# Designing a nanobody against the ceramide transfer protein PH domain

The target was the PH domain of human ceramide transfer protein.

Target sequence: PVERCGVLSKWTNYIHGWQDRWVVLKNNALSYYKSEDETEYGCRGSICLSKAVITPHDFDECRFDISVNDSVWYLRAQDPDHRQQWIDAIEQHKT

Starting nanobody, numbered sequentially along the chain: QVQLQESGGGLVQPGGSLRLSCAASGFTLDDYAMSWVRQAPGEGREWVSGILARSDNTDYADSVKGRFTIARDNVKNTLYLLMDSLKSDDTAVYYCAKNGVNDLDNLGTGYTSWGQGTQVTVSS

Structure prediction before any mutation:
């Protein structure tokens, strides 16, 4: 399956808002780290993709959301083409 | 059938220490992010500390950093909160909670199960 890594903007909370995170697609999971330089310190979170739903945002062409049960990650790529690349990679990885 | 049972609370003097325990049944603790949450009388819930699934990655509220330590014992399927240097402001009911997400950015929300709580009272 396709592996991918790179920076995405991730919504954290209303105090700190959107923050750049190093995101890694591997082993049927999407994981994130504070930065590329900090991958050796363990991830800050992960989502198992087997039941995940990926939804491109209707109005923000850089944004896509990933939902698993009660969890939603809000992610923004640098442009719409990169958004589509991430969506395609994630969907192919699930198959 | 998921159950969480907190214990170890009590009355302690300022500067004292307590260890809270949360015994889990119906699921494997290491498979989920877990949190300690507290609620003082007349106040809302305050997230205290959390630990990610299958890792030693933890986080703490600023009000307890350096004084509290969260730990997990996978053999006993038990979560702990080691509390040192207790202050009167730490007086609260402490709950063990199972998080729905494995995400340090979001441990303060999305709890799927709660225990009944254990009372911690810090007074002279």
């Amino acid at each position: 399956p396709v592996e991918r890594c790179g920076v995405l903007s991730k919504w954290t909370n209303y105090i700190h808002g959107w923050q750049d995170r190093w995101v890694v697609l591997k082993n049927n999971a999407l994981s994130y780290y504070k930065s590329e330089d900090e991958t050796e310190y363990g991830c800050r979170g992960s989502i198992c993709l087997s039941k995940a739903v990926i939804t491109p945002h209707d109005f923000d062409e850089c944004r896509f959301d990933i939902s698993v049960n009660d969890s939603v990650w809000y992610l923004r790529a640098q442009d719409p083409d990169h958004r589509q690349q991430w969506i395609d990679a994630i969907e192919q990885h699930k198959t | 059938q998921v159950q969480l049972q907190e214990s170890g609370g009590g009355l302690v003097q300022p500067g004292g220490s307590l260890r809270l325990s949360c015994a889990a049944s119906g699921f494997t603790l290491d498979d989920y992010a877990m949190s300690w949450v507290r609620q003082a009388p007349g106040e809302g819930r305050e997230w205290v500390s959390g630990i990610l699934a299958r890792s030693d990655n933890t986080d703490y509220a600023d009000s307890v950093k350096g004084r509290f330590t969260i730990a997990r014992d996978n053999v006993k399927n038990t979560l702990y909160l080691l509390m040192d240097s207790l202050k009167s402001d730490d007086t609260a009911v402490y709950y063990c909670a199972k998080n729905g997400v494995n995400d340090l950015d979001n441990l303060g929300t999305g709890y799927t199960s709660w225990g009944q709580g254990t009372q911690v009272t810090v007074s002279s």

All structures and outcomes described here were computed predictions about the interface, with nothing measured experimentally.

Trial 1. The starting nanobody, the first reference, received two CDR3 substitutions: leucine 104 to aspartate and aspartate 105 to methionine. Leu104 had rested against target Arg44, their backbones hydrogen-bonded. Asp105 had formed salt bridges with target Lys10, Arg21 and Arg44, touched Thr12 and hydrogen-bonded to Tyr32. In this variant, the predicted interaction was greatly weakened. No reliable binding arrangement emerged, perhaps because methionine could not pair with those positive charges, though the paired substitutions left the cause open.

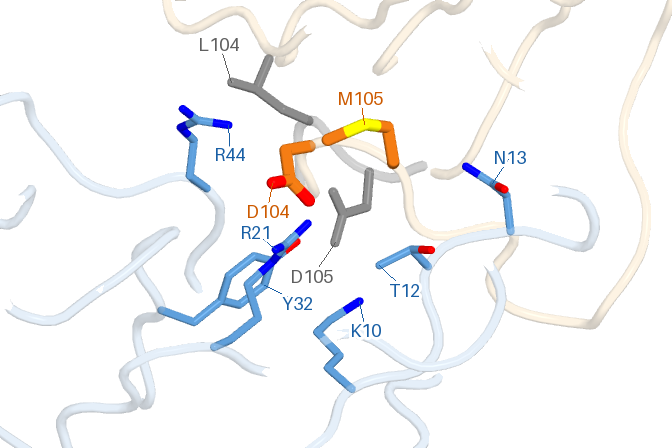
Leucine 104 to aspartate and aspartate 105 to methionine, with old side chains gray, new ones orange, and target residues including Lys10, Arg21 and Arg44 blue. The close-ups each come from a single predicted structure, whose polar contacts are dashed; the text goes by what most predictions agree on, which may be fewer bonds.

Trial 2. The substitution was leucine 52 to isoleucine, in CDR2, where Leu52 had leaned on target Arg44. Against the target, this variant showed a predicted gain in affinity and became the reference. Ile52 kept that contact, while binder Asn57 stopped packing against target Gly42. The contacts did not explain the gain, although branching nearer the backbone may have fitted the site better.

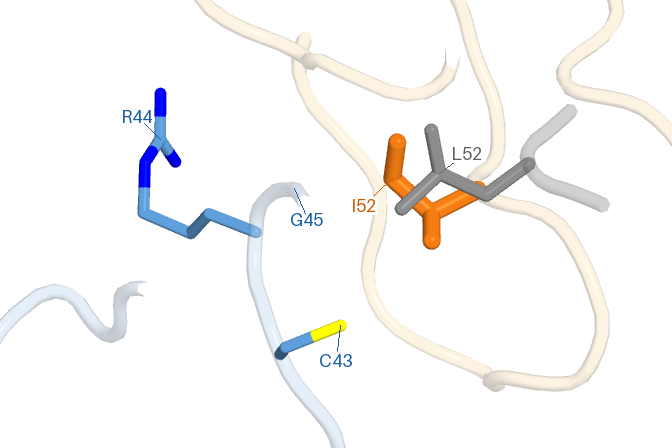
Leucine 52 to isoleucine, beside target Cys43, Arg44 and Gly45.

Trial 3. Asparagine 57 to tyrosine, in CDR2, was paired with aspartate 105 to tryptophan. Asn57 had hydrogen-bonded to the backbone of target Gly42 and touched Cys43, while Asp105 had engaged the target's basic cluster. The pair was likely a major setback. The nanobody could not be placed with confidence. Losing the charge at 105 was a plausible cause, but either new ring might have crowded the interface.

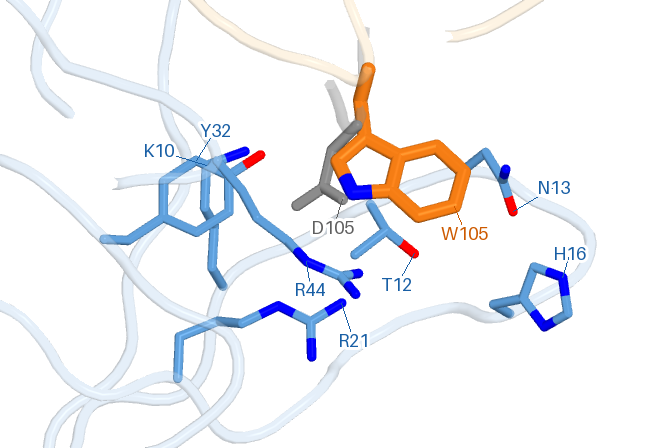
Aspartate 105 to tryptophan, with target residues including Lys10, Arg21, Tyr32 and Arg44.

Trial 4. Serine 55 to arginine, in CDR2, came with aspartate 103 to proline, in CDR3. Ser55 had only grazed target Tyr41, Gly42 and Cys43. Asp103 had made a salt bridge with target Lys10 and hydrogen bonds to Tyr32 and Trp73. The variant's predicted affinity decreased sharply, and its contacts were uncertain. Removing an acid and adding a base may both have been unwelcome near a positive patch, and proline could have distorted the loop.

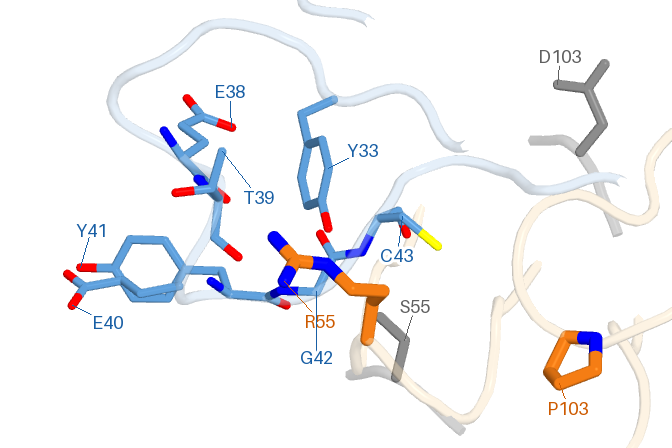
Serine 55 to arginine and aspartate 103 to proline, overlaid on the reference pose, with target residues including Tyr41, Gly42 and Cys43.

Trial 5. Next came asparagine 102 to leucine, in CDR3. Asn102 had held target Ser46 through both backbone-to-backbone and side-chain hydrogen bonding. The prediction amounted to a large setback, with no dependable model of the complex. Leucine is close to asparagine in size, so the loss of the polar amide was a likely reason.

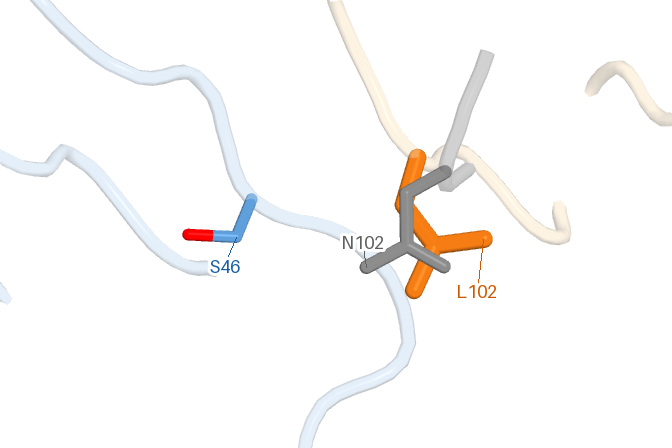
Asparagine 102 to leucine, next to target Ser46.

Trial 6. Asparagine 102 to histidine replaced the same partner of target Ser46 with a polar ring. In this variant, the modelled interaction was much weaker, and the binding geometry was unresolved. Histidine can form hydrogen bonds, which suggested that polarity alone was insufficient and that shape also mattered.

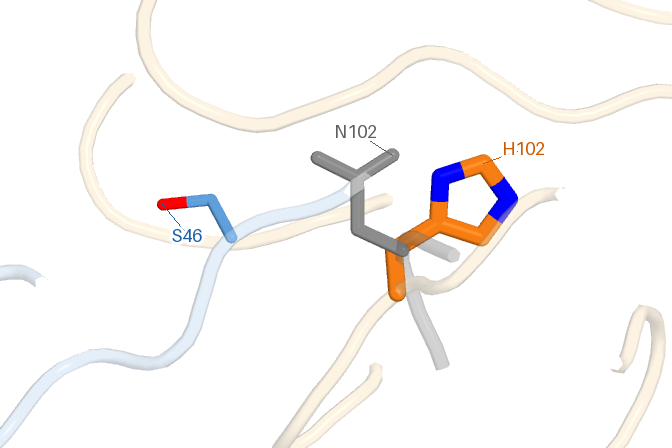
Asparagine 102 to histidine, with target Ser46.

Trial 7. Asparagine 102 to alanine trimmed the side chain that had bonded to target Ser46 down to a methyl group. The computed result was a large loss in affinity, without a trustworthy placement on the target. Alanine was unlikely to crowd anything, so the missing amide seemed the better explanation.

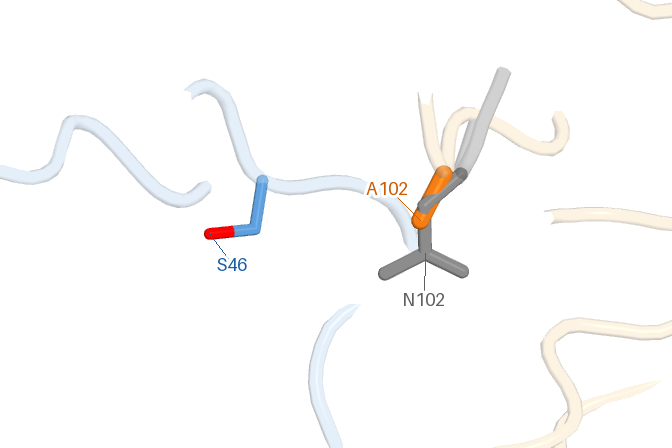
Asparagine 102 to alanine, alongside target Ser46.

Trial 8. Asparagine 57 to tryptophan changed the CDR2 residue that had bonded to the backbone of target Gly42 and touched Cys43. This was likely a setback. Trp57 spread across target Glu38, Tyr41, Gly42, Cys43 and Arg44 and hydrogen-bonded to the Tyr41 and Gly42 backbones. These broader contacts did not account for the loss, and they showed that a larger footprint need not improve a design.

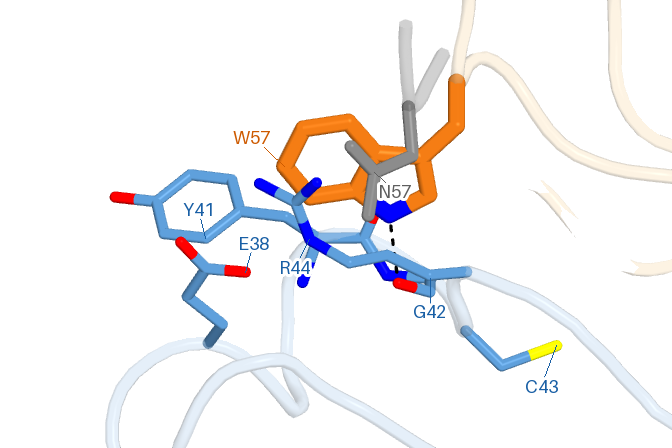
Asparagine 57 to tryptophan, with target Glu38 and Tyr41 through Arg44.

Trial 9. Aspartate 105 to valine altered, on its own, the binder's link to target Lys10, Arg21, Arg44 and Tyr32. The variant's expected affinity fell steeply, and no convincing complex was found. Valine is compact but carries no charge or side-chain hydrogen-bonding group, suggesting that this site needed the carboxylate. The same loss could have explained trials 1 and 3.

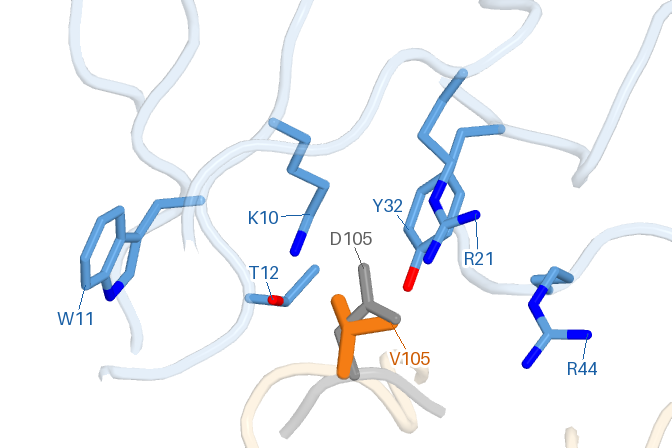
Aspartate 105 to valine, with target residues including Lys10, Arg21, Tyr32 and Arg44.

Trial 10. Serine 55 to aspartate put an acid where CDR2 had lightly brushed target Tyr41, Gly42 and Cys43. Overall, the prediction was a setback. Asp55 settled against Gly42 and hydrogen-bonded to the Cys43 backbone. Those contacts may not have repaid the cost of partly burying a charge beside a target segment that already carried Glu38 and Glu40.

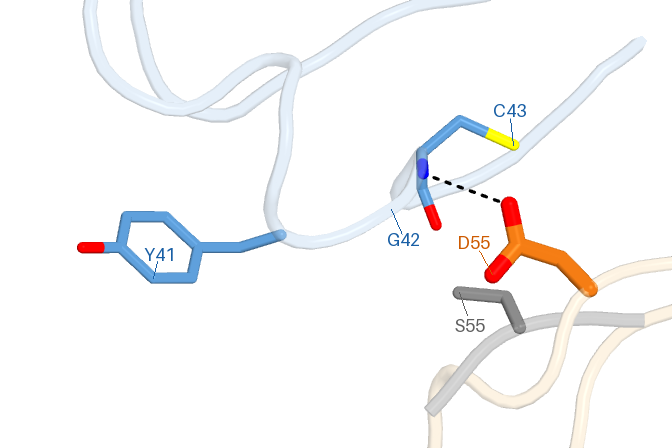
Serine 55 to aspartate, beside target Tyr41, Gly42 and Cys43.

Trial 11. Isoleucine 52 to methionine lengthened the side chain lying against target Arg44. In this variant, the computed interaction was severely weakened, and no contacts could be assigned reliably. Methionine is also hydrophobic, so the position probably depended on a compact, branched shape.

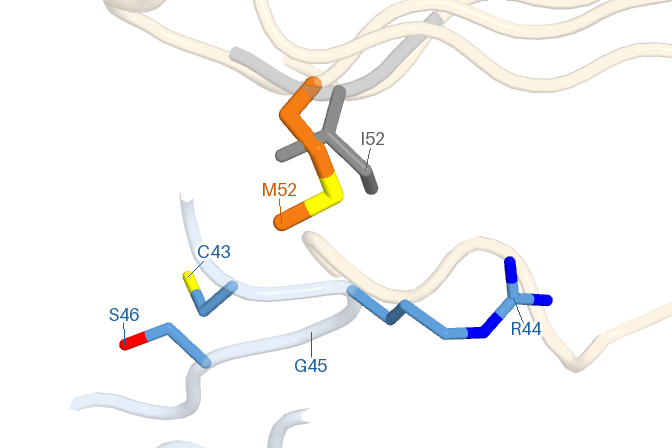
Isoleucine 52 to methionine, with target Cys43 through Ser46.

Trial 12. Asparagine 102 to serine exchanged the amide that had bonded to target Ser46 for a short hydroxyl side chain. The variant showed a predicted loss in affinity, milder than the earlier losses at this position. Its placement remained doubtful, so any partial rescue by the hydroxyl was only a possibility.

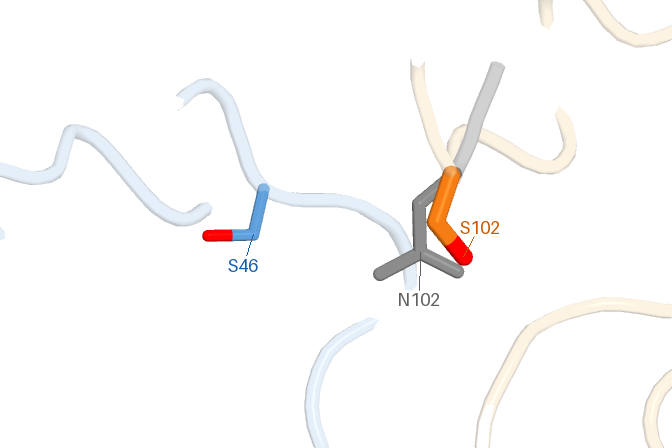
Asparagine 102 to serine, near target Ser46.

Trial 13. Isoleucine 52 to tyrosine put an aromatic ring at the CDR2 position that had pressed against target Arg44. This was likely a large setback, and the nanobody had no well-defined position on the target. Like methionine, tyrosine may have reached too far for the space beside the arginine.

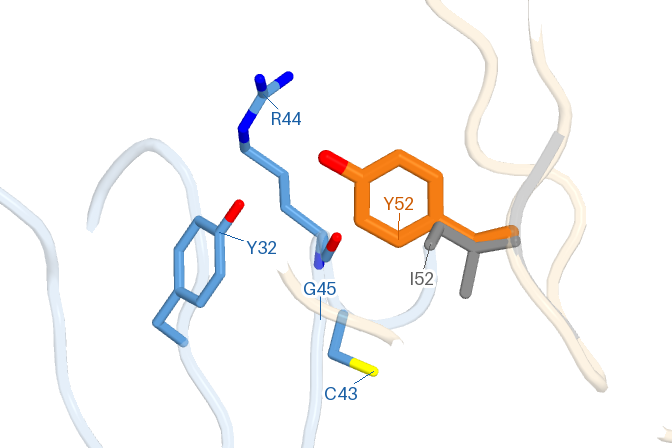
Isoleucine 52 to tyrosine, overlaid on the reference pose, with target Tyr32 and Cys43 through Gly45.

Trial 14. Aspartate 59 to proline, in CDR2, was combined with asparagine 102 to serine. Asp59 had formed a salt bridge with target Arg44, and Asn102 had bonded to target Ser46. Predicted affinity was roughly maintained, and the trial 2 design stayed the reference. Pro59 lay against target Gly42 and Arg44, while Ser102 kept only the backbone bond to Ser46. The nanobody shifted, bringing its Trp47 against target Arg44, its Asn57 against target Tyr41, and its Thr58 into backbone pairing with that tyrosine. Since Ser102 alone had been a setback, Pro59 apparently compensated, perhaps through this shift.

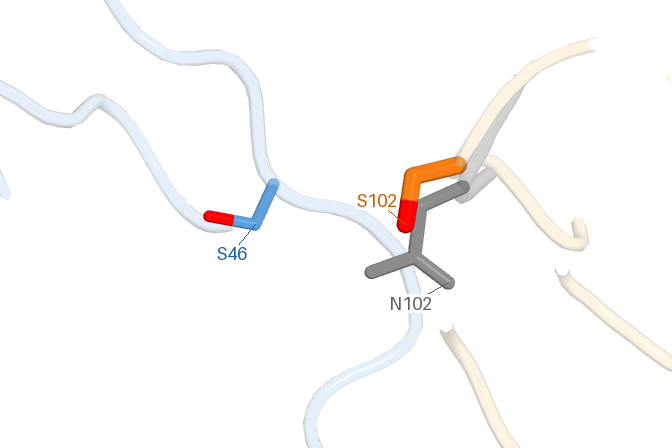
Asparagine 102 to serine in the paired variant, with target Ser46.

Trial 15. Aspartate 103 to tyrosine replaced the CDR3 acid that had paired with target Lys10 and hydrogen-bonded to Tyr32 and Trp73. In sum, the prediction was a severe setback, with no credible bound arrangement. Tyrosine could not keep the salt bridge and may have been too bulky beside the target's aromatic residues.

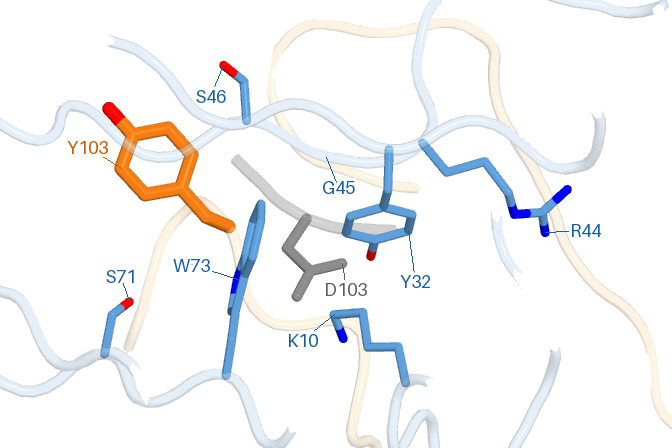
Aspartate 103 to tyrosine, with target residues including Lys10, Tyr32 and Trp73.

Trial 16. Glycine 100 to serine accompanied leucine 104 to aspartate, both in CDR3. Gly100 had made no consistent target contact, while Leu104 had rested on target Arg44 and paired with its backbone. In this variant, the predicted interaction was greatly strengthened, and it became the reference. Ser100 just reached target Asp70. Asp104 kept leucine's contacts, adding a salt bridge to Arg44 and a backbone hydrogen bond to target Tyr32. Binder Asn57 gained contact with Arg44, while binder Asp105 gave up its Arg44 salt bridge and its packing against Tyr32. Sharing the basic cluster among neighboring acids may have helped, and serine may have steadied the loop, but neither substitution was tested alone. Asp104 had also appeared in trial 1, which made the loss of Asp105 the likelier problem there.

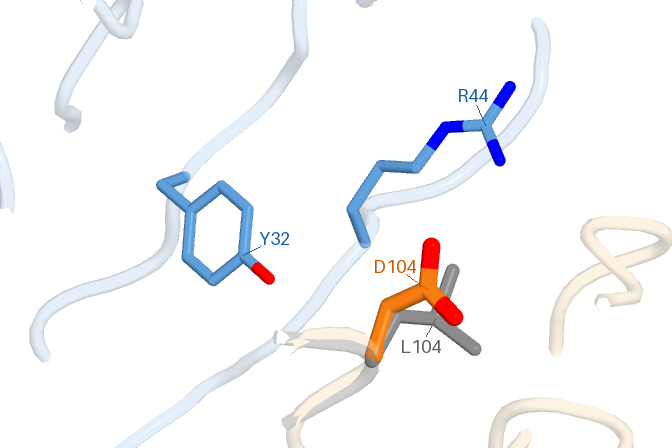
Leucine 104 to aspartate, with target Tyr32 and Arg44.

The trial 16 design was the best overall, predicted to bind far better than the start, with moderate confidence in its modelled interface. It carried leucine 52 to isoleucine, glycine 100 to serine and leucine 104 to aspartate.

Final nanobody: QVQLQESGGGLVQPGGSLRLSCAASGFTLDDYAMSWVRQAPGEGREWVSGIIARSDNTDYADSVKGRFTIARDNVKNTLYLLMDSLKSDDTAVYYCAKNSVNDDDNLGTGYTSWGQGTQVTVSS

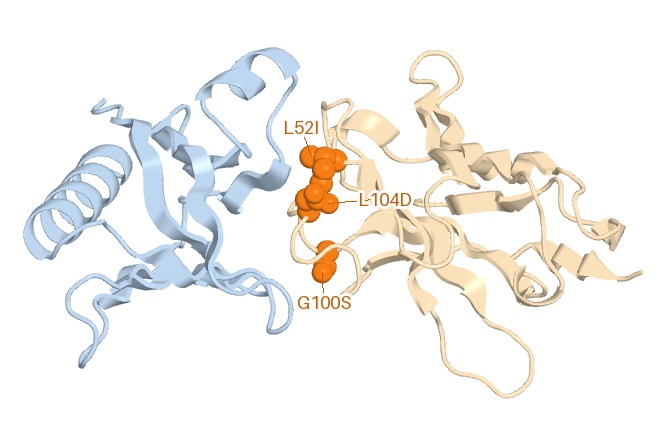
The whole final complex, with the target pale blue, the binder pale orange and side chains that differ from the start shown as orange spheres.

Above all, the predictions favored an acidic CDR3 facing the target's basic patch. In the final model, binder Asp103 paired with target Lys10, Asp104 with Arg44, and Asp105 with Lys10 and Arg21, supported by hydrogen bonds to target Tyr32 and Trp73. Asp104 was favored in company with binder Ser100, and every variant that removed Asp103 or Asp105 fared far worse. At binder position 102, asparagine suited target Ser46 better than any single replacement tried.

In CDR2, the predictions favored compact, branched isoleucine at 52 against target Arg44, and small, neutral, polar residues at 55 and 57 along the backbone of target Gly42 and Cys43. They argued against long or aromatic side chains at 52, large rings at 57, and aspartate at 55. Extra negative charge appeared useful only where the target offered a positive partner.